Editing a minibinder against the growth inhibitor PemK

The binder covers a surface of PemK, from Methanolobus halotolerans, where hydrophobic strand residues lie among lysine-rich loops. It has 71 residues, arranged as two helices joined by a loop. All structures and binding effects here are computed, not measured, and may be mistaken.

Target sequence: MMRHGNTWKKSGSRKNMIAKWEVAVVDYPFTDGSGKKLRPTLVLTDPIQNDVILCQVTTKKPQDNYAVTLTSADMEYGPIKYPSWIRINKIFTLETKFIEFSIGKINQSKQHEVSSVLAKLFKNT

Starting binder: SLEEILEAIEKELNKQIDAVVKELQDFPVGPEPLTPEERREYERKLAKLYELFRELDAVQDAIEIVRALKQ

Co-folded model of the target and the binder:
Amino acid sequence: MMRHGNTWKKSGSRKNMIAKWEVAVVDYPFTDGSGKKLRPTLVLTDPIQNDVILCQVTTKKPQDNYAVTLTSADMEYGPIKYPSWIRINKIFTLETKFIEFSIGKINQSKQHEVSSVLAKLFKNT
Amino acid sequence: SLEEILEAIEKELNKQIDAVVKELQDFPVGPEPLTPEERREYERKLAKLYELFRELDAVQDAIEIVRALKQ
């Protein structure tokens, strides 16, 4: 019997390692030094020497061609209250220590869609 | 100024988001599932977090508009 979401219990390292395809709340790197600025993101890689690559998640519909919808139906686990957008072109690297909380994980269908748009981004630009 | 008021609201929203995330991080983790009461409380806090993100997105959009008008 497997458990899902932020309550995954497979090991005593339950928040030790963020994984690819998780929706995570992170301490965003462009702070002005006045405090934490926590934002939702999609994790695009497993950790590479304590770094992950991520992209922004927003509730405002972007005007570009590289946004992918994200709704609760797209989550394997970890409910999302409001329709959101994955901004595939808003990519950045972050040390894993700045990942504060994992909301959940996108399902395989959405993983495939994200992968397709990533390929489109790098092919066309 | 309006920009300063919006930036103050943004700062307050960031503080509230941090507080809610800390509350979510305090929920029990381990082999036992959450009780029904714990699950309801967790989901309520997660919904609040999403609400704050939505409000933050709106405030940030307003700040961009105000800055663009000042050019």

At the start, the binder's first helix runs along the target's K36 to R39 and reaches its E100 and F101. The second helix sets F53 against the target's V25, R39 and P40, and also meets the target's I103, I80, Y82, T59 and K60. Each mutant is made from the running best, initially this design, and edits always refer to the binder.

L24F in the first helix, with L46F in the second, seems to hurt predicted binding. F24 keeps the leucine's contact with the target's F101, while F46 spreads from the target's I103 to its I80 and Y82. The binder shifts, and its Q25 loses a hydrogen bond to the backbone of target E100. The larger rings may displace contacts that already fit.

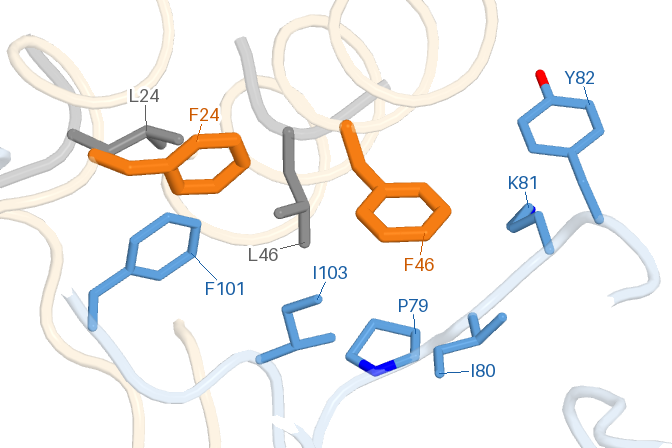
L24F and L46F near target F101, I103, I80 and Y82, with old side chains gray, new ones orange and target residues blue. The close-ups each come from a single predicted structure, whose polar contacts are dashed; the text follows the consensus of the predictions, so the two can differ.

D18Y in the first helix, with Q60R in the second, is worth a look because it impairs predicted binding. Y18 lies against the target's K36 and L38 but gives up the salt bridge to K36. R60 brings positive charge close to the target's K37 and R39, so repulsion is a reasonable suspect, though the edits are not separated.

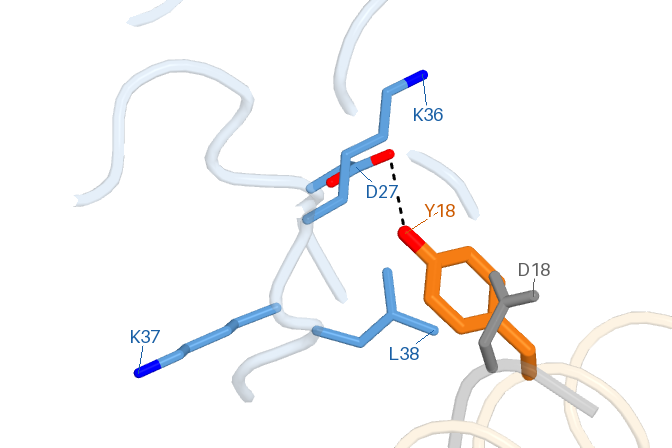
D18Y beside target K36, K37 and L38.

After K11N in the first helix and Y50V in the second, the modelled interface is plausibly far less stable. The binder no longer has a dependable placement. Its K11 had no lasting contact, while its Y50 rested against the target's I80 and Y82, making the tyrosine edit the more obvious, though unproven, cause.

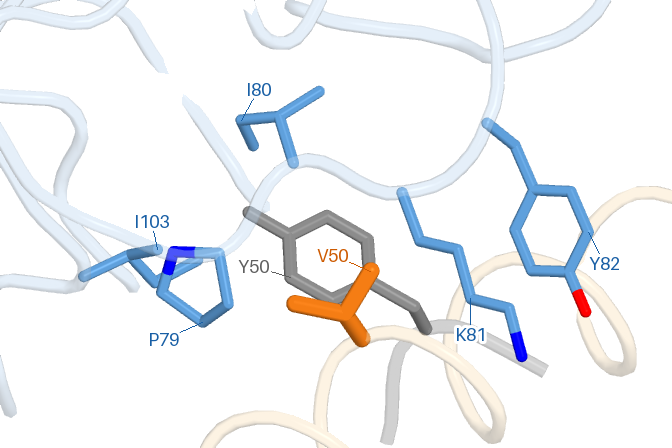
Y50V beside target I80, K81 and Y82.

The variant with P33A in the loop and L49F in the second helix, set against the running best, is a far weaker predicted binder. Its position on the target is too uncertain to read. Binder P33 had touched the target's R3, and binder L49 only grazed the target's V25. A looser loop or a crowded ring could each be responsible.

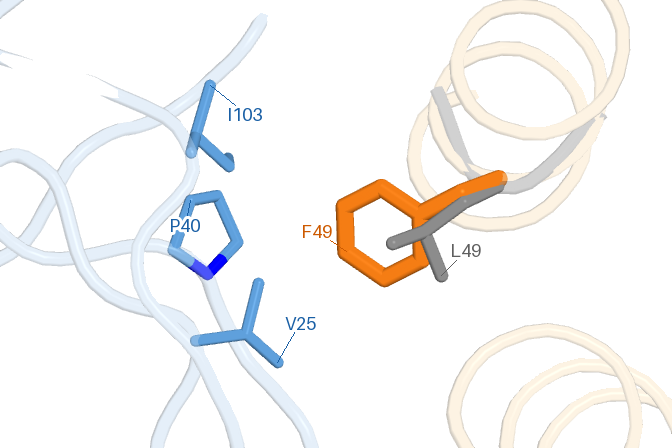
L49F near target V25, P40 and I103.

D18A in the first helix, with Y42K in the second, seems not to matter for predicted binding. A18 loses the salt bridge to the target's K36, and K42 leaves the target's F101. New contacts, including a salt bridge from binder E51 to target K81, may compensate, but neither original side chain looks indispensable.

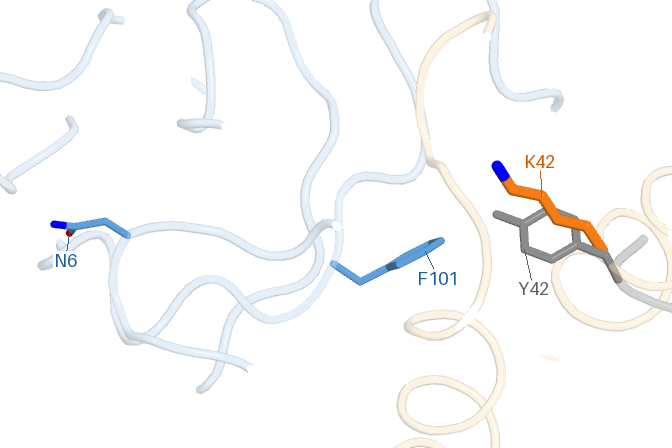
Y42K near target N6 and F101.

Q25K in the first helix, with E51V in the second, merits a look because it weakens predicted binding. K25 trades a hydrogen bond to the backbone of target E100 for a salt bridge with that residue, V51 settles against the target's Y82, and the binder shifts. These contacts look reasonable and do not explain the loss.

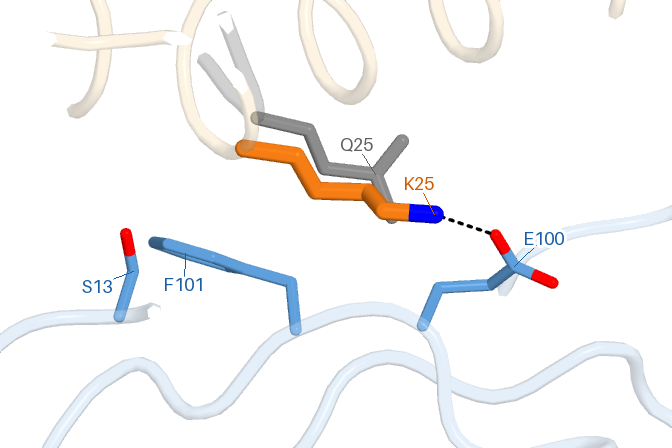
Q25K near target S13, E100 and F101.

With I17M in the first helix and D57T in the second, the modelled interface is plausibly much less stable. No reliable bound arrangement emerges. Binder I17 had rested on the target's L38, and binder D57 had hydrogen-bonded to both the backbone and side chain of target T59. Threonine lacks aspartate's charge and reach, although the flexible methionine could also contribute.

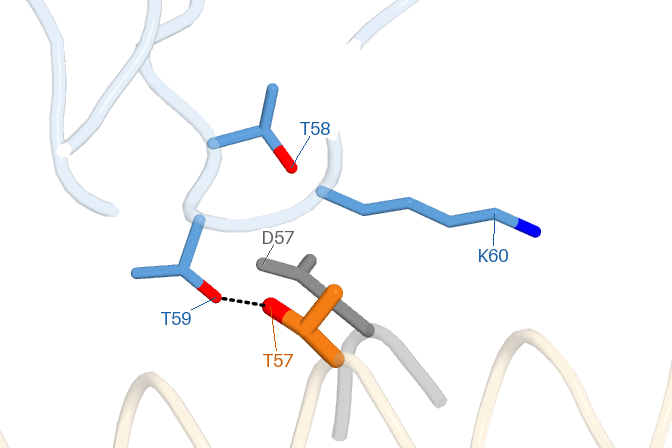
D57T beside target T58, T59 and K60.

The variant with L24E in the first helix and L56G in the second is an equivalent binder by prediction. E24 leaves the target's F101, and G56 scarcely reaches the target's R39. The binder shifts so that its V21 and F27 cover F101 instead, which may offset the missing leucines.

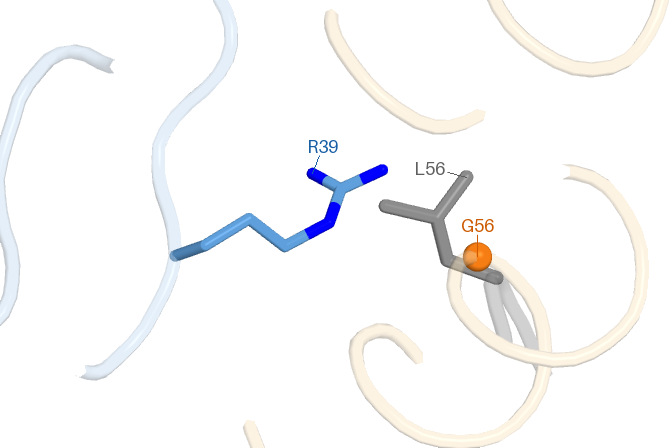
L56G near target R39.

D18M and Q25H, both in the first helix, seem to hurt predicted binding badly. M18 exchanges the salt bridge for nonpolar contact with the target's K36 and L38, and H25 loses the hydrogen bond to the backbone of target E100. Since an earlier mutant tolerated alanine at binder position 18, the missing salt bridge alone is an unlikely explanation. Added bulk there, or the histidine, may matter more.

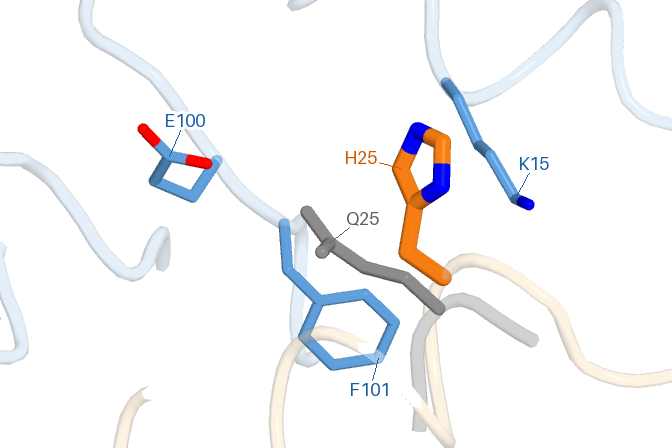
Q25H near target K15, E100 and F101.

N14Q in the first helix, with Y50T in the second, is worth a look because it improves predicted binding. Binder N14 had hydrogen-bonded to the target's R39, whereas the longer Q14 bonds to the backbone of target L38. T50 only brushes the target's I80, K81 and Y82. The binder shifts, bringing its D18 and F53 against target L38. The tyrosine is evidently replaceable, so lost bulk alone cannot account for the Y50V mutant. Neither edit can be credited separately, and both carry forward in the new running best.

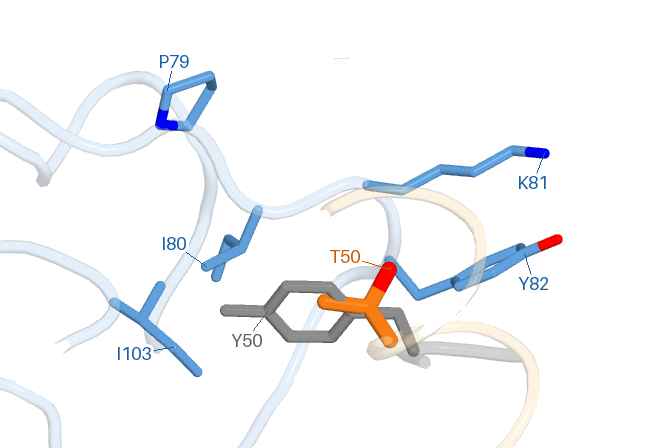
Y50T beside target I80, K81 and Y82.

After T50N and E51D, neighbors in the second helix, the modelled interface is plausibly more stable. N50 hydrogen-bonds to the backbone of target K81 and lies against K81 and Y82, which threonine hardly reached. D51 adds a salt bridge to the target's K81 and a hydrogen bond to its Y82, where glutamate simply touched Y82. Short polar side chains appear to match this loop well. This mutant becomes the running best.

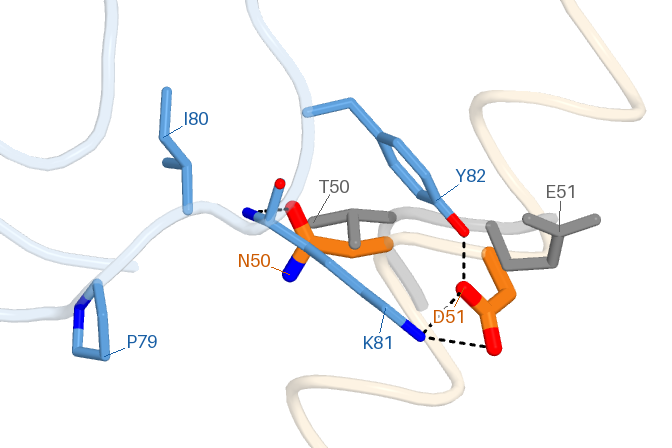
T50N and E51D beside target P79, I80, K81 and Y82.

The variant with L34F in the loop and A47D in the second helix, set against the running best, is predicted to bind equally well. F34 keeps contact with the target's W8 and adds its K10, while D47 forms a salt bridge to the target's K81. That lysine already had binder D51 as a partner, so another acid may add little. The running best is unchanged.

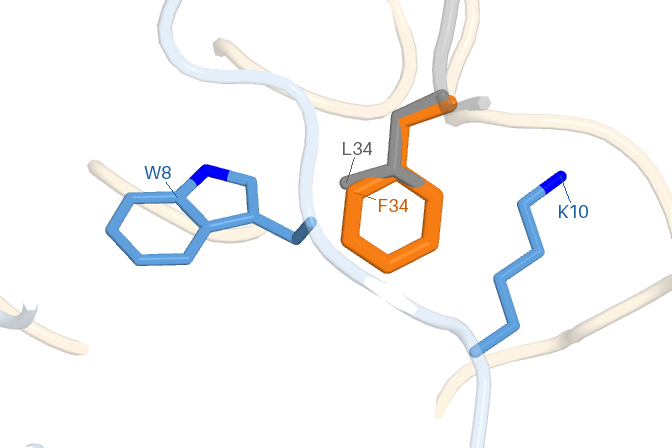
L34F beside target W8 and K10.

E32D in the loop, with F53W in the second helix, seems to hurt predicted binding severely. D32 goes from no lasting contact to grazing the target's K9. W53 stays on the target's V25, R39 and P40, reaches its I103 and hydrogen-bonds to the backbone of its L38, while binder Q14 loses its own bond to that backbone. The larger ring plausibly pushes the glutamine out.

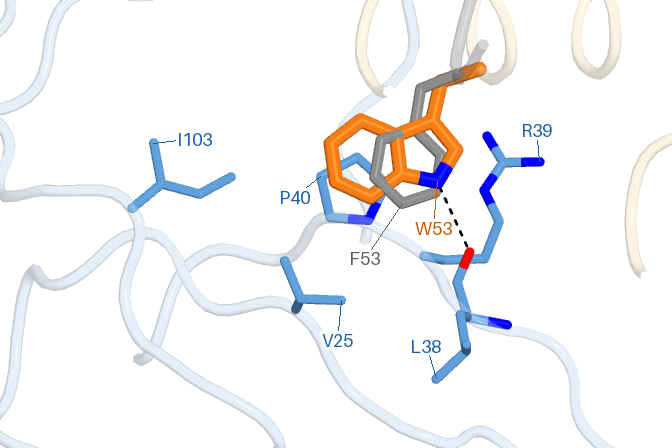
F53W among target V25, L38, R39, P40 and I103.

E32Q and L34F, both in the loop, merit a look because they leave predicted binding about where it was. Q32 gains only a glancing contact with the target's R3 and W8, and F34 moves from W8 to R3. The loop seems able to change partners at little cost.

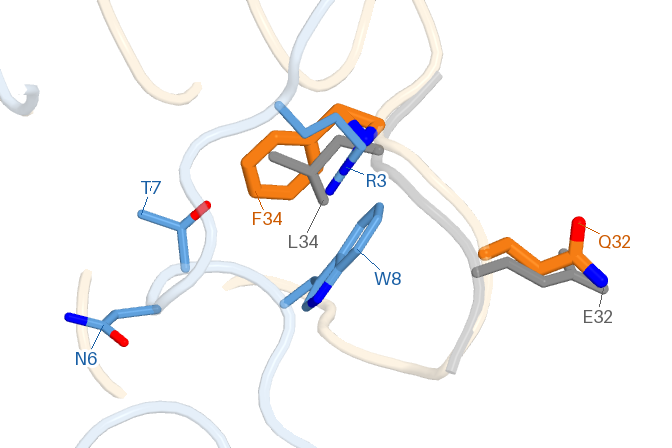
E32Q and L34F near target R3, N6, T7 and W8.

With D26A at the end of the first helix and F27L in the loop, the modelled interface is plausibly as stable as before. Neither position holds a lasting contact before or after, which fits the outcome.

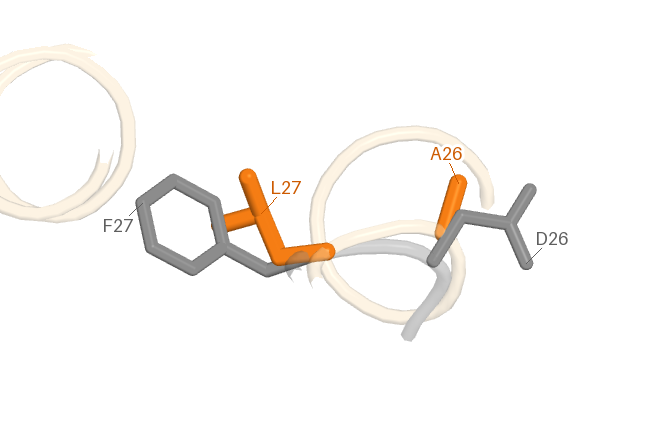
D26A and F27L, with no target residue close enough to draw.

The variant with D18E in the first helix and D61L in the second is an equivalent predicted binder. E18 still touches the target's K36 but loses the salt bridge and the contact with target L38. L61 lies against the target's K60, as the aspartate did. Again the salt bridge to K36 looks dispensable.

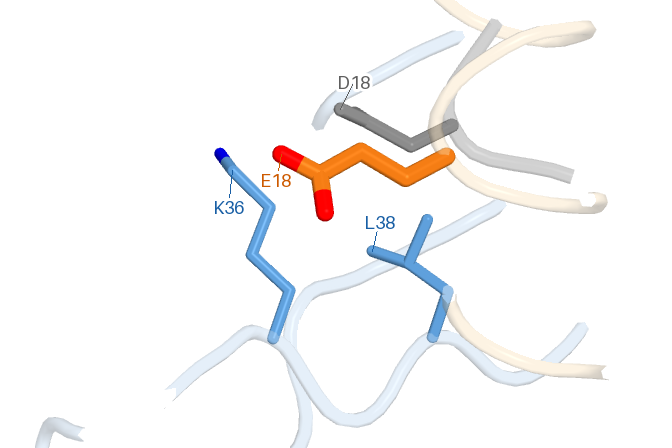
D18E beside target K36 and L38.

L34F in the loop, with R54N in the second helix, seems to hurt predicted binding greatly. F34 stays on the target's W8. N54 keeps contact with the target's Y82 and adds a hydrogen bond to its T59, but the binder shifts. Because L34F appeared in two neutral mutants, R54N is the likelier cause. The long arginine may seat the helix against Y82 better, although the contacts show no clear loss.

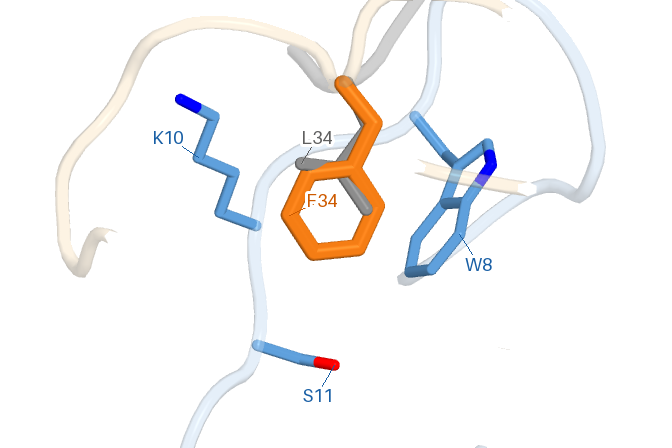
L34F near target W8, K10 and S11.

E37A and Q60L, both in the second helix, are worth a look because they don't move predicted binding. Binder position 37 makes no lasting contact either way. L60 replaces a hydrogen bond to the target's R39 with nonpolar contact, suggesting that this bond is optional.

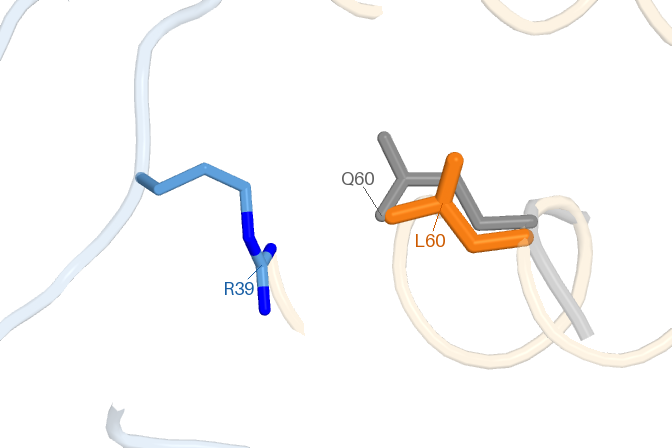
Q60L beside target R39.

The best design overall is the T50N and E51D mutant, which differs from the start by N14Q, Y50N and E51D. It is predicted to bind far better than the starting design, with a confidently modelled interface.

Final binder: SLEEILEAIEKELQKQIDAVVKELQDFPVGPEPLTPEERREYERKLAKLNDLFRELDAVQDAIEIVRALKQ

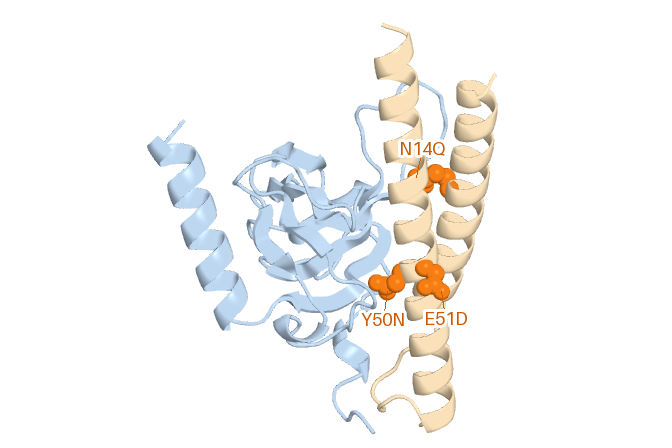
The whole final complex, with the target pale blue, the binder pale orange and the side chains that differ from the start as orange spheres.

For this target, the predictions favor a snug hydrophobic center with well-placed polar groups around it. On the binder, that means phenylalanine at 53 against the target's V25 and L38 to P40, with glutamine at 14 reaching the backbone of target L38. They favor short polar residues at 50 and 51, asparagine and aspartate, for the target's K81 and Y82. They also support keeping the binder's I17 on target L38, L46 on target I103, R54 on target Y82 and D57 at target R39 and T59, though these were only edited in pairs. Glutamine at binder position 25 fares better than the lysine or histidine mutants, even though its bond to target E100 can be lost without penalty.

Binder positions 26, 27, 34, 37 and 61 look tolerant, and position 18 accepts alanine or either acid. The changes to avoid, each inferred from paired edits, are larger rings at 46, 49 or 53, bulky uncharged residues at 18, shortening at 54, and positive charge at 60 beside the target's K37 and R39. Extra contacts often bring no predicted gain here, especially when they dislodge existing ones.